Replacing residues in a nanobody against a Streptomyces winged helix-turn-helix protein

The target was a winged helix-turn-helix domain-containing protein from Streptomyces.

Target sequence: MSSYPLVGDGIDPVVLSRTLSLPHPQMRVVAFYLTARKDPEFDYGVVMTGQEIAEAIDMNRTTFSKQLPVLTKAGWLRVAQRHGNVTYYGLGPVAEPERSNVVPLRRTA

Starting nanobody, numbered sequentially along the chain: EVQLVESGGGVVQPGGSLRLSCAASGFTLGYYIMYWYRQAAGIERELIASIFLPVLIKYVDSVKGRFTISRDNSENTMYLQMNSLRAEDTGLYYCARPKSVRGALFLAGPSDMAYWGQGTLVTVSS

All structures and binding effects described here were computed, and none was measured.

The first variant carried F106->Y in the nanobody's CDR3, and predicted binding was essentially unchanged. The phenylalanine had rested against target F32 and A56, whereas the tyrosine lay against M48 and A56. Binder L105 also lost its contact with target F32, while binder Y32 gained a hydrogen bond to the backbone of target G10. These gains and losses may have cancelled out, and the starting design remained the incumbent, the best design so far and the basis for the next variant.

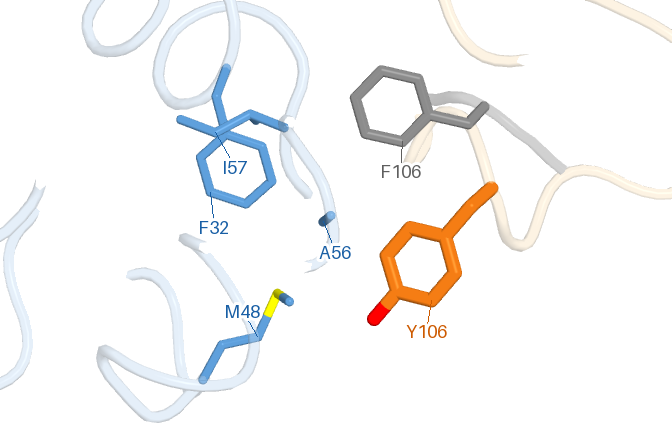
F106->Y beside target F32, M48, A56 and I57, with the old side chain in gray, the new one in orange and target residues in blue. Here and below, any dashes link polar atoms that lie close in one sampled model; the discussion ignores those that don't recur across predictions.

A104->T, also in CDR3, came out about level in the prediction. Alanine and threonine both only grazed target T35, so the added hydroxyl and methyl groups apparently found little to engage. Elsewhere, binder Y32 bonded to the backbone of target G10 and binder K58 met target A56, but the incumbent stayed.

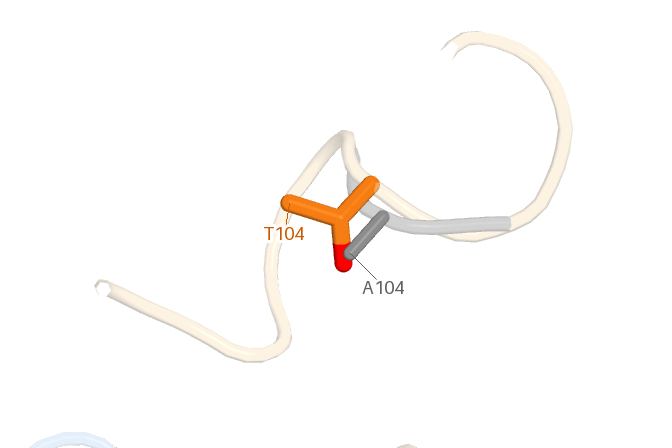
A104->T, with no target residue near enough to be drawn.

V55->N/V101->K was predicted to diminish binding sharply. In CDR2, V55 had nestled against the target's helical residues H24, M27 and R28, with a hydrogen bond from its backbone to R28. In CDR3, V101 had touched target D9 and G10 and paired its backbone with that of D9. The variant could not be placed reliably on the target, so its contacts were unknown. One or both sites probably preferred a compact nonpolar side chain to a polar or charged one.

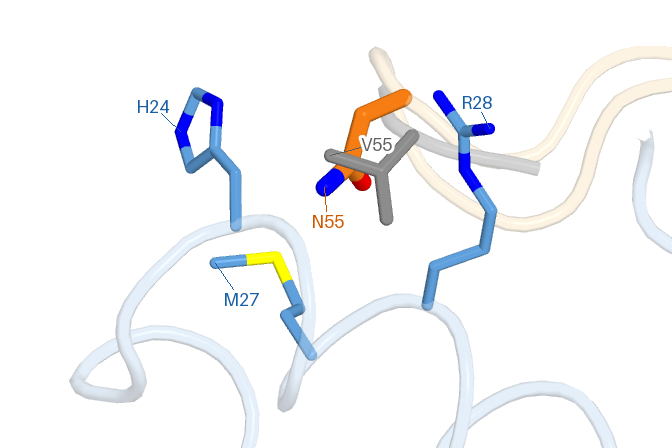
V55->N near target H24, M27 and R28, with the variant overlaid on the earlier design's pose.

With P54->F/G103->V, predicted binding was reduced. P54 in CDR2 had only brushed target L20. The phenylalanine reached target H24 and M27, but its binder neighbor V55 lost contact with H24. In CDR3, G103 had formed a backbone hydrogen bond with target T35, which valine failed to keep. Glycine can adopt backbone angles that are difficult for valine, and proline restrains a loop, so either replacement could have disturbed a useful shape.

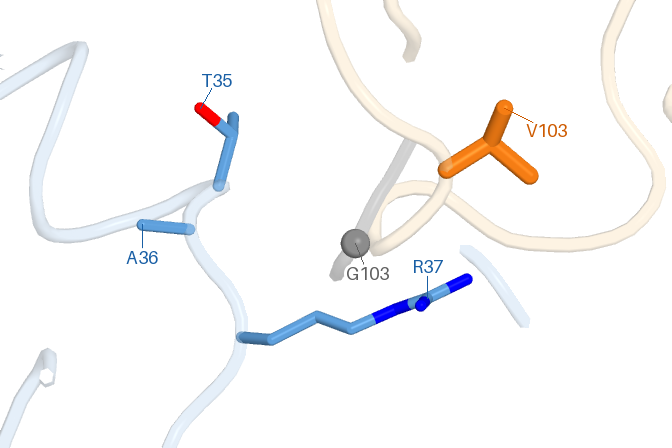
G103->V beside target T35, A36 and R37.

R102->F made the nanobody far less likely to bind, by the model. This CDR3 arginine had formed a salt bridge with target E96, and with phenylalanine there was no dependable binding arrangement. The single replacement was responsible, although this result could not distinguish the loss of a charge from the arrival of a rigid, bulky ring.

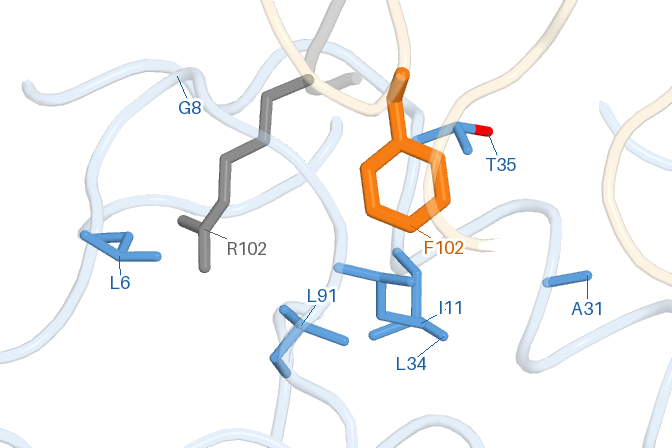
R102->F overlaid on the earlier design's pose, among target residues including L6, G8, I11, L34 and T35.

F52->T/V101->N came out behind in the prediction. The ring of F52 in CDR2 had spanned target I11, A31 and T35, while the smaller threonine scarcely reached A31 and T35. Asparagine at binder position 101 gave up the backbone bond to target D9 and the contacts with D9 and G10, settling against T35 instead. Binder L105 also left target F32. Both replacements removed nonpolar surface, and either might have caused the decline.

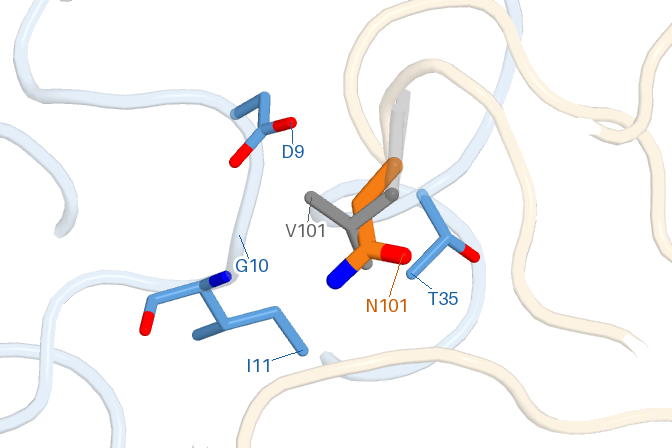
V101->N with target D9, G10, I11 and T35.

Predicted binding was greatly reduced by F52->I/K58->W, both in CDR2. Isoleucine kept position 52 hydrophobic but lacked the broad ring that had covered target I11, A31 and T35. Tryptophan could not reproduce the salt bridge from binder K58 to target D58. No trustworthy complex emerged to show which change mattered more.

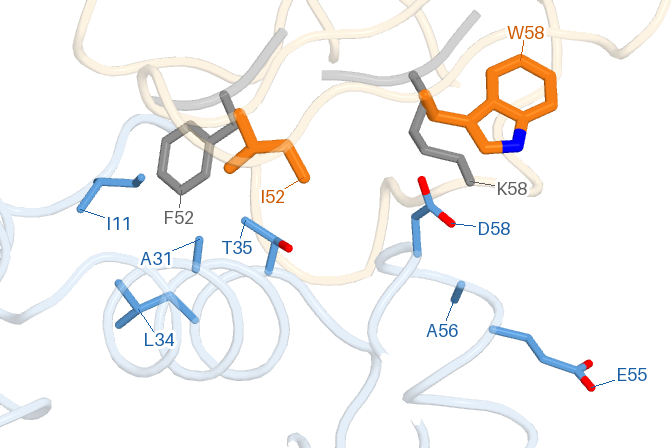
F52->I/K58->W with target I11, A31, L34, T35, E55, A56 and D58.

The variant V101->K/L105->Q fell far behind in the prediction. It put polar groups where binder V101 had met target D9 and G10 and where binder L105 had met target F32, and its position on the target was left uncertain. A lysine near an aspartate such as D9 can look attractive, yet both variants containing K101 fared very poorly. Each carried another replacement, so the case against lysine was only suggestive.

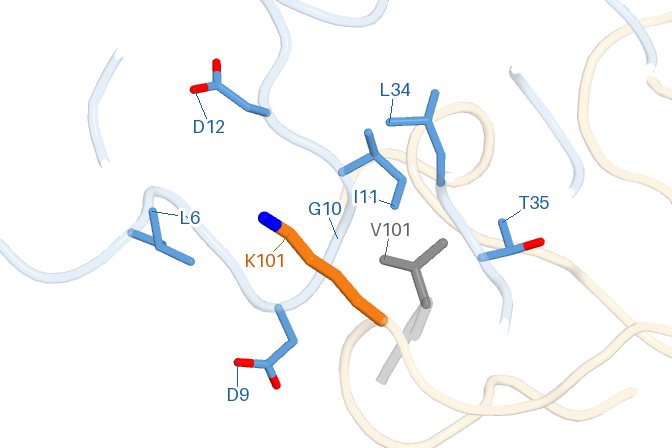
V101->K among target residues including D9, G10, I11 and D12.

K99->R/L105->F, both in CDR3, was predicted to boost binding. Position 99 stayed at the fringe of target D9 with either side chain. At position 105, leucine had contacted only target F32, whereas phenylalanine reached F32, T35 and A56. Hydrogen bonds also appeared from binder Y32 and S100 to the backbones of target G10 and D9, respectively. A broader ring covering this largely nonpolar patch was the likeliest explanation, though the pair was tested together. Both replacements were carried forward in the new incumbent.

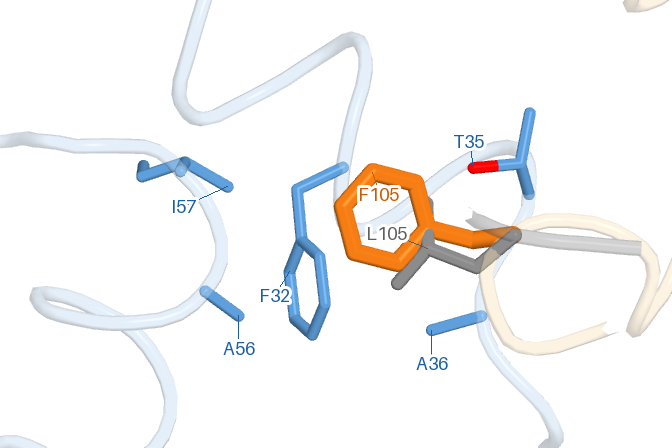
L105->F beside target F32, T35, A36, A56 and I57.

Against that incumbent, G26->R/F105->N was less likely to bind, by the model. Position 26 in CDR1 made no consistent contact as glycine or arginine. Asparagine at 105 lost the ring's hold on target F32, T35 and A56, although binder L56 now touched F32. The contacts pointed to position 105, where a short polar amide seemed a poor substitute for an aromatic face.

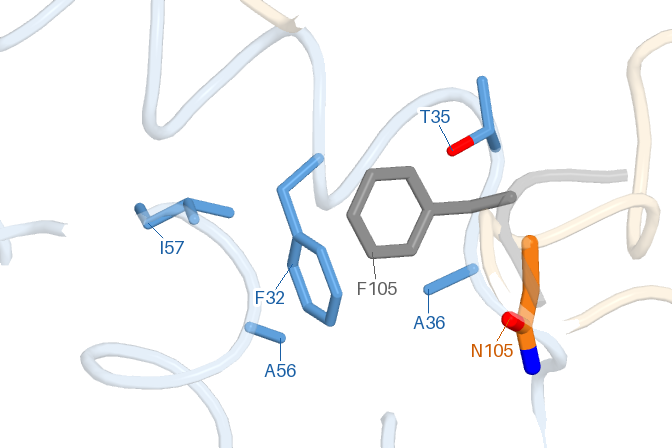
F105->N beside target F32, T35, A36, A56 and I57.

With G30->E/F106->P, predicted binding was improved. G30 in CDR1 had only skimmed target I11 and L16, and glutamate made firmer contact with L16, presumably through the hydrocarbon part of its side chain. In the incumbent, F106 had touched target F32, M48 and A56, and proline kept M48 and A56. The added contact in CDR1, a stiffer CDR3, or both could have helped. This variant became the incumbent.

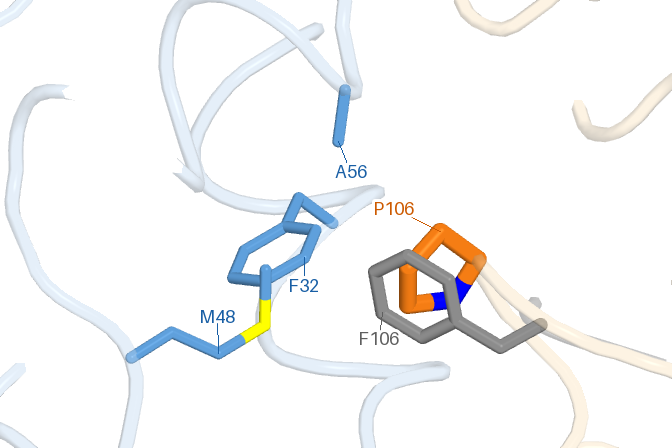
F106->P next to target F32, M48 and A56.

P54->R/K58->Y in CDR2 was predicted to diminish binding. Where proline had hardly reached target L20, arginine formed a hydrogen bond with H24 and leaned on M27. Tyrosine at 58, however, found no lasting contact, giving up the lysine's salt bridge with target D58 and its hydrogen bonds to the backbones of E55 and A56. Binder Y32, S100 and P106 also lost interactions with target G10, D9 and M48, respectively. A lysine's charged tip suits a carboxylate flanked by backbone carbonyls, and its removal plausibly outweighed the gains at 54.

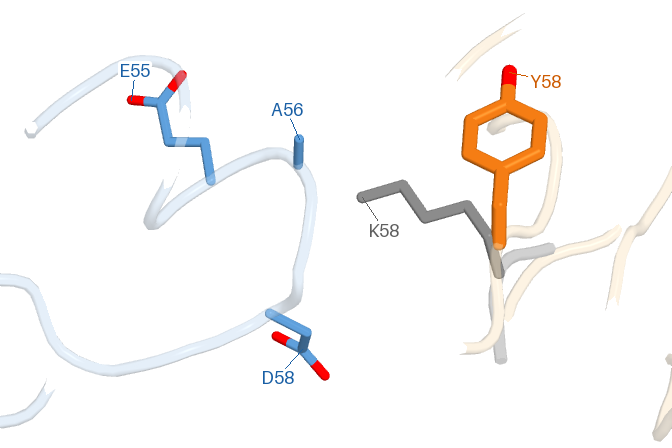
K58->Y near target E55, A56 and D58.

R102->L/F105->L came out behind the incumbent in the prediction. R102 had by now been modelled against target L6, with a hydrogen bond to the backbone of G8. Leucine touched target Y4 and L6 but lost that bond. At 105, leucine retained target F32 and T35, including the backbone bond to T35, and added a backbone bond to R37, yet no longer reached A56. Binder K58 and P106 lost their links to target A56 too, while binder L53 gained contact with target A31. The retreat from A56 offered a possible explanation.

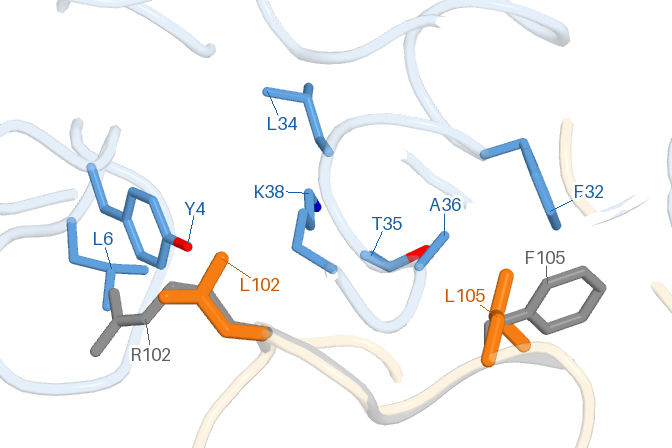
R102->L/F105->L with target residues including Y4, L6, F32 and T35.

The replacement V101->I made the nanobody more likely to bind, by the model. Isoleucine preserved the backbone bond to target D9 and the contact with G10, and extended to I11. It is branched like valine but one carbon larger, which apparently added hydrophobic contact without upsetting the backbone pairing. Although binder Y32 lost its hydrogen bond to target G10, the variant took over as incumbent.

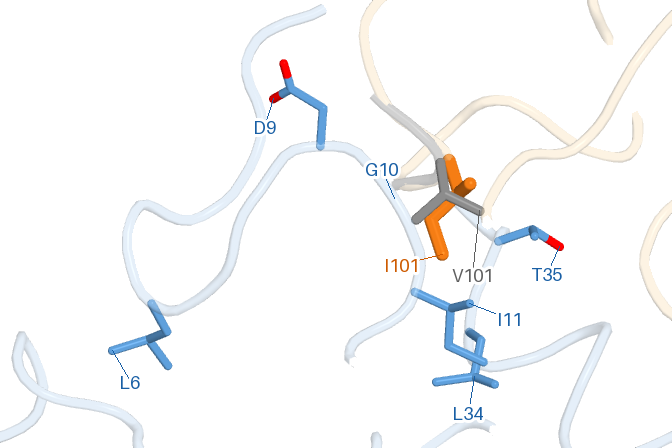
V101->I among target L6, D9, G10, I11, L34 and T35.

After R102->V, predicted binding was about the same. Arginine had contacted target V7 and bonded to the backbone of G8, whereas valine made only glancing contact with L6, L34, T35, A36 and K38. The contacts did not explain why this cost so little. The charge seemed dispensable, at least in this design, hinting that the earlier phenylalanine had been a problem of size or shape. The incumbent kept R102.

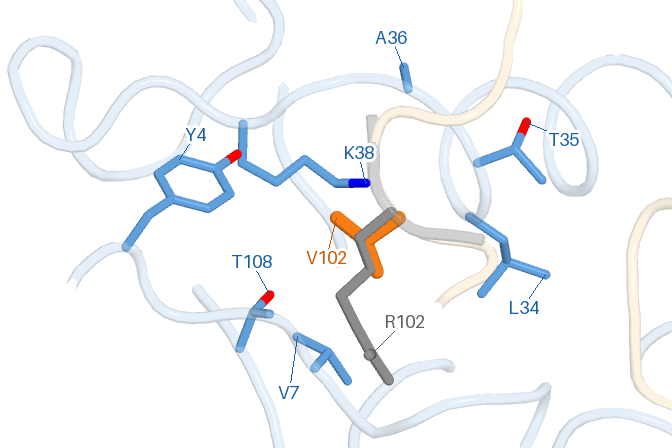
R102->V among target residues including V7, L34, T35, A36 and K38.

Predicted binding was reduced with I101->W. Tryptophan kept target G10 and I11 and reached further to L34 and T35, but traded the backbone pairing with D9 for a hydrogen bond to the backbone of G10. Binder S100 lost its own bond to target D9, and binder F52 and P54 parted from target L34 and M27, respectively. New interactions from binder Y31 and Y32 to target G10, and from binder L53 to target L16, did not make up the difference. The large indole probably displaced neighbors that had fitted well.

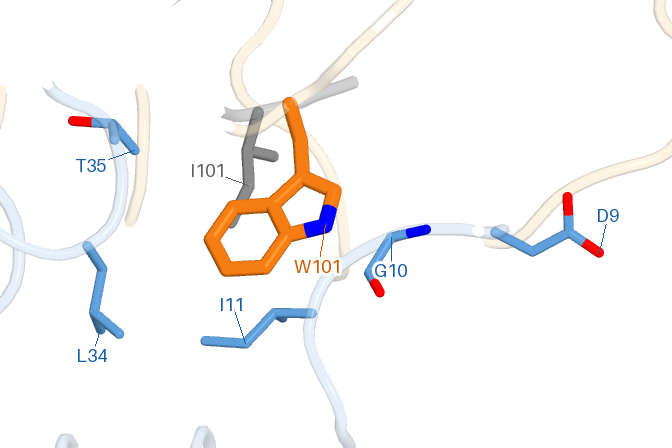
I101->W beside target D9, G10, I11, L34 and T35.

F52->Y/I101->Y was less likely to bind, by the model. Y101 kept the isoleucine's interactions and added target L34, while Y52 held target A31, L34 and T35 but lost I11. Binder L53 and P54 slipped from target T19 and M27, respectively, even as binder Y31 and Y32 gained interactions with target G10. Since positions 52 and 101 both bordered target I11, enlarging them together may have crowded a shared space or brought hydroxyls into nonpolar surroundings.

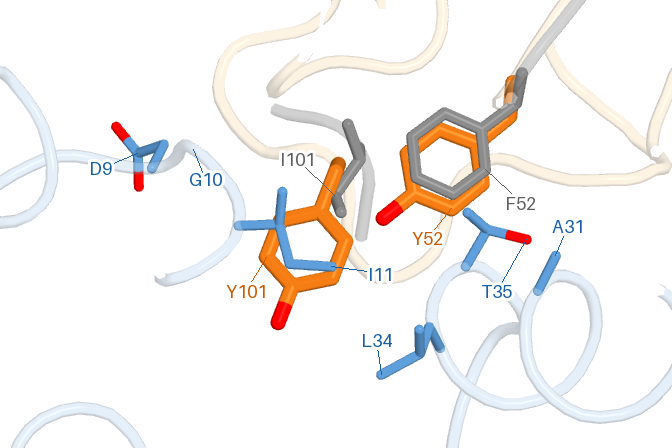
F52->Y/I101->Y with target D9, G10, I11, A31, L34 and T35.

A104->H came out behind in the prediction. In the incumbent, A104 formed a backbone hydrogen bond with target T35, and histidine kept it, while binder Y32 regained its bond to target G10. Nothing in these contacts accounted for the decline. Threonine had been tolerated earlier, so the larger ring might have been harder for the loop to accommodate.

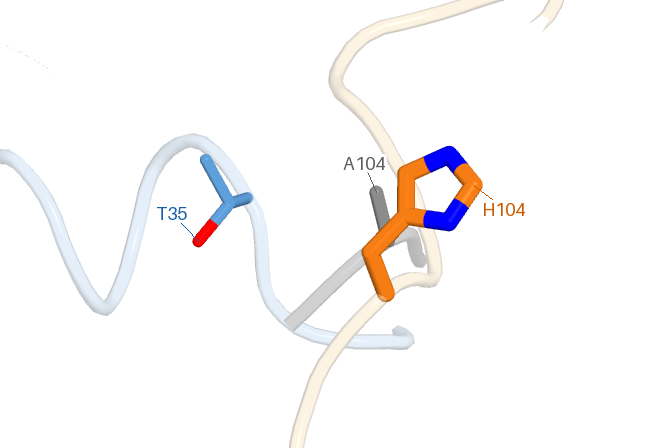
A104->H next to target T35.

L56->T/F105->A was predicted to diminish binding severely. L56 in CDR2 had lain against target A31 and I57, and F105 had covered target F32 and A56 while bonding through its backbone to T35. The variant had no reliable placement on the target. Shrinking both side chains probably stripped too much hydrophobic surface from adjoining patches, though their separate effects were unresolved.

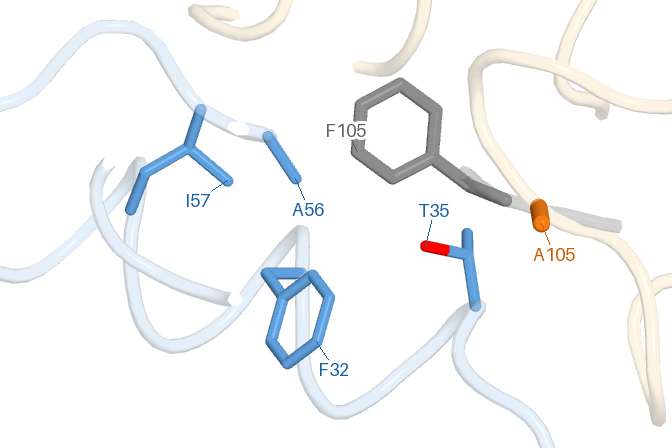
F105->A near target F32, T35, A56 and I57, with the variant overlaid on the earlier design's pose.

The best design overall was the incumbent carrying G30->E/K99->R/V101->I/L105->F/F106->P. Its predicted binding was greatly improved over the start, and its interface was modelled with confidence.

Final sequence: EVQLVESGGGVVQPGGSLRLSCAASGFTLEYYIMYWYRQAAGIERELIASIFLPVLIKYVDSVKGRFTISRDNSENTMYLQMNSLRAEDTGLYYCARPRSIRGAFPLAGPSDMAYWGQGTLVTVSS

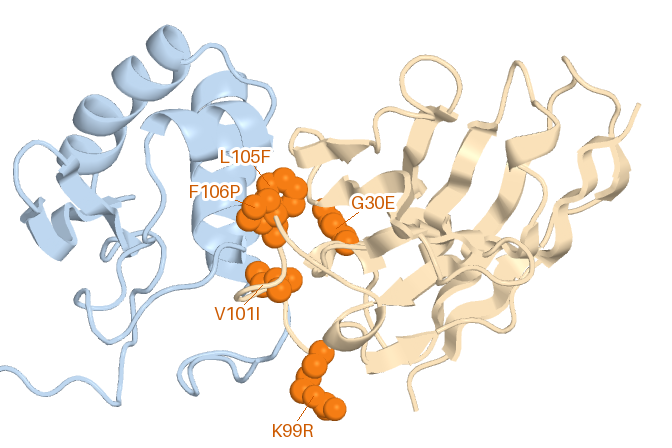
The whole final complex, with the target in pale blue, the binder in pale orange and side chains that differ from the start as orange spheres.

Against this target, the predictions favored hydrophobic side chains of well-matched size, supported by backbone hydrogen bonds. The clearest case was isoleucine at binder position 101, beside target G10 and I11, which outperformed both valine and tryptophan in single replacements. Evidence from paired replacements favored phenylalanine at 105 over target F32 and A56, phenylalanine at 52 against target I11, A31, L34 and T35, and the aliphatic binder residues V55 and L56 on the target's helices. Binder E30 and P106 were favored as a pair, while R99 had no evident role at the interface.

The favored designs also kept a lysine at binder position 58 facing target D58. In the best of them, the backbones of binder Y31 and I101 paired with target I11 and D9, and those of binder G103, A104 and F105 bonded to target T35, a fit that seemed to suit small residues at 103 and 104. The predictions disfavored bulky rings at 101, 102 and 104, along with variants that put polar or smaller side chains at the main hydrophobic positions or removed K58. Extra contacts tended to help predicted binding only when the fit around them survived.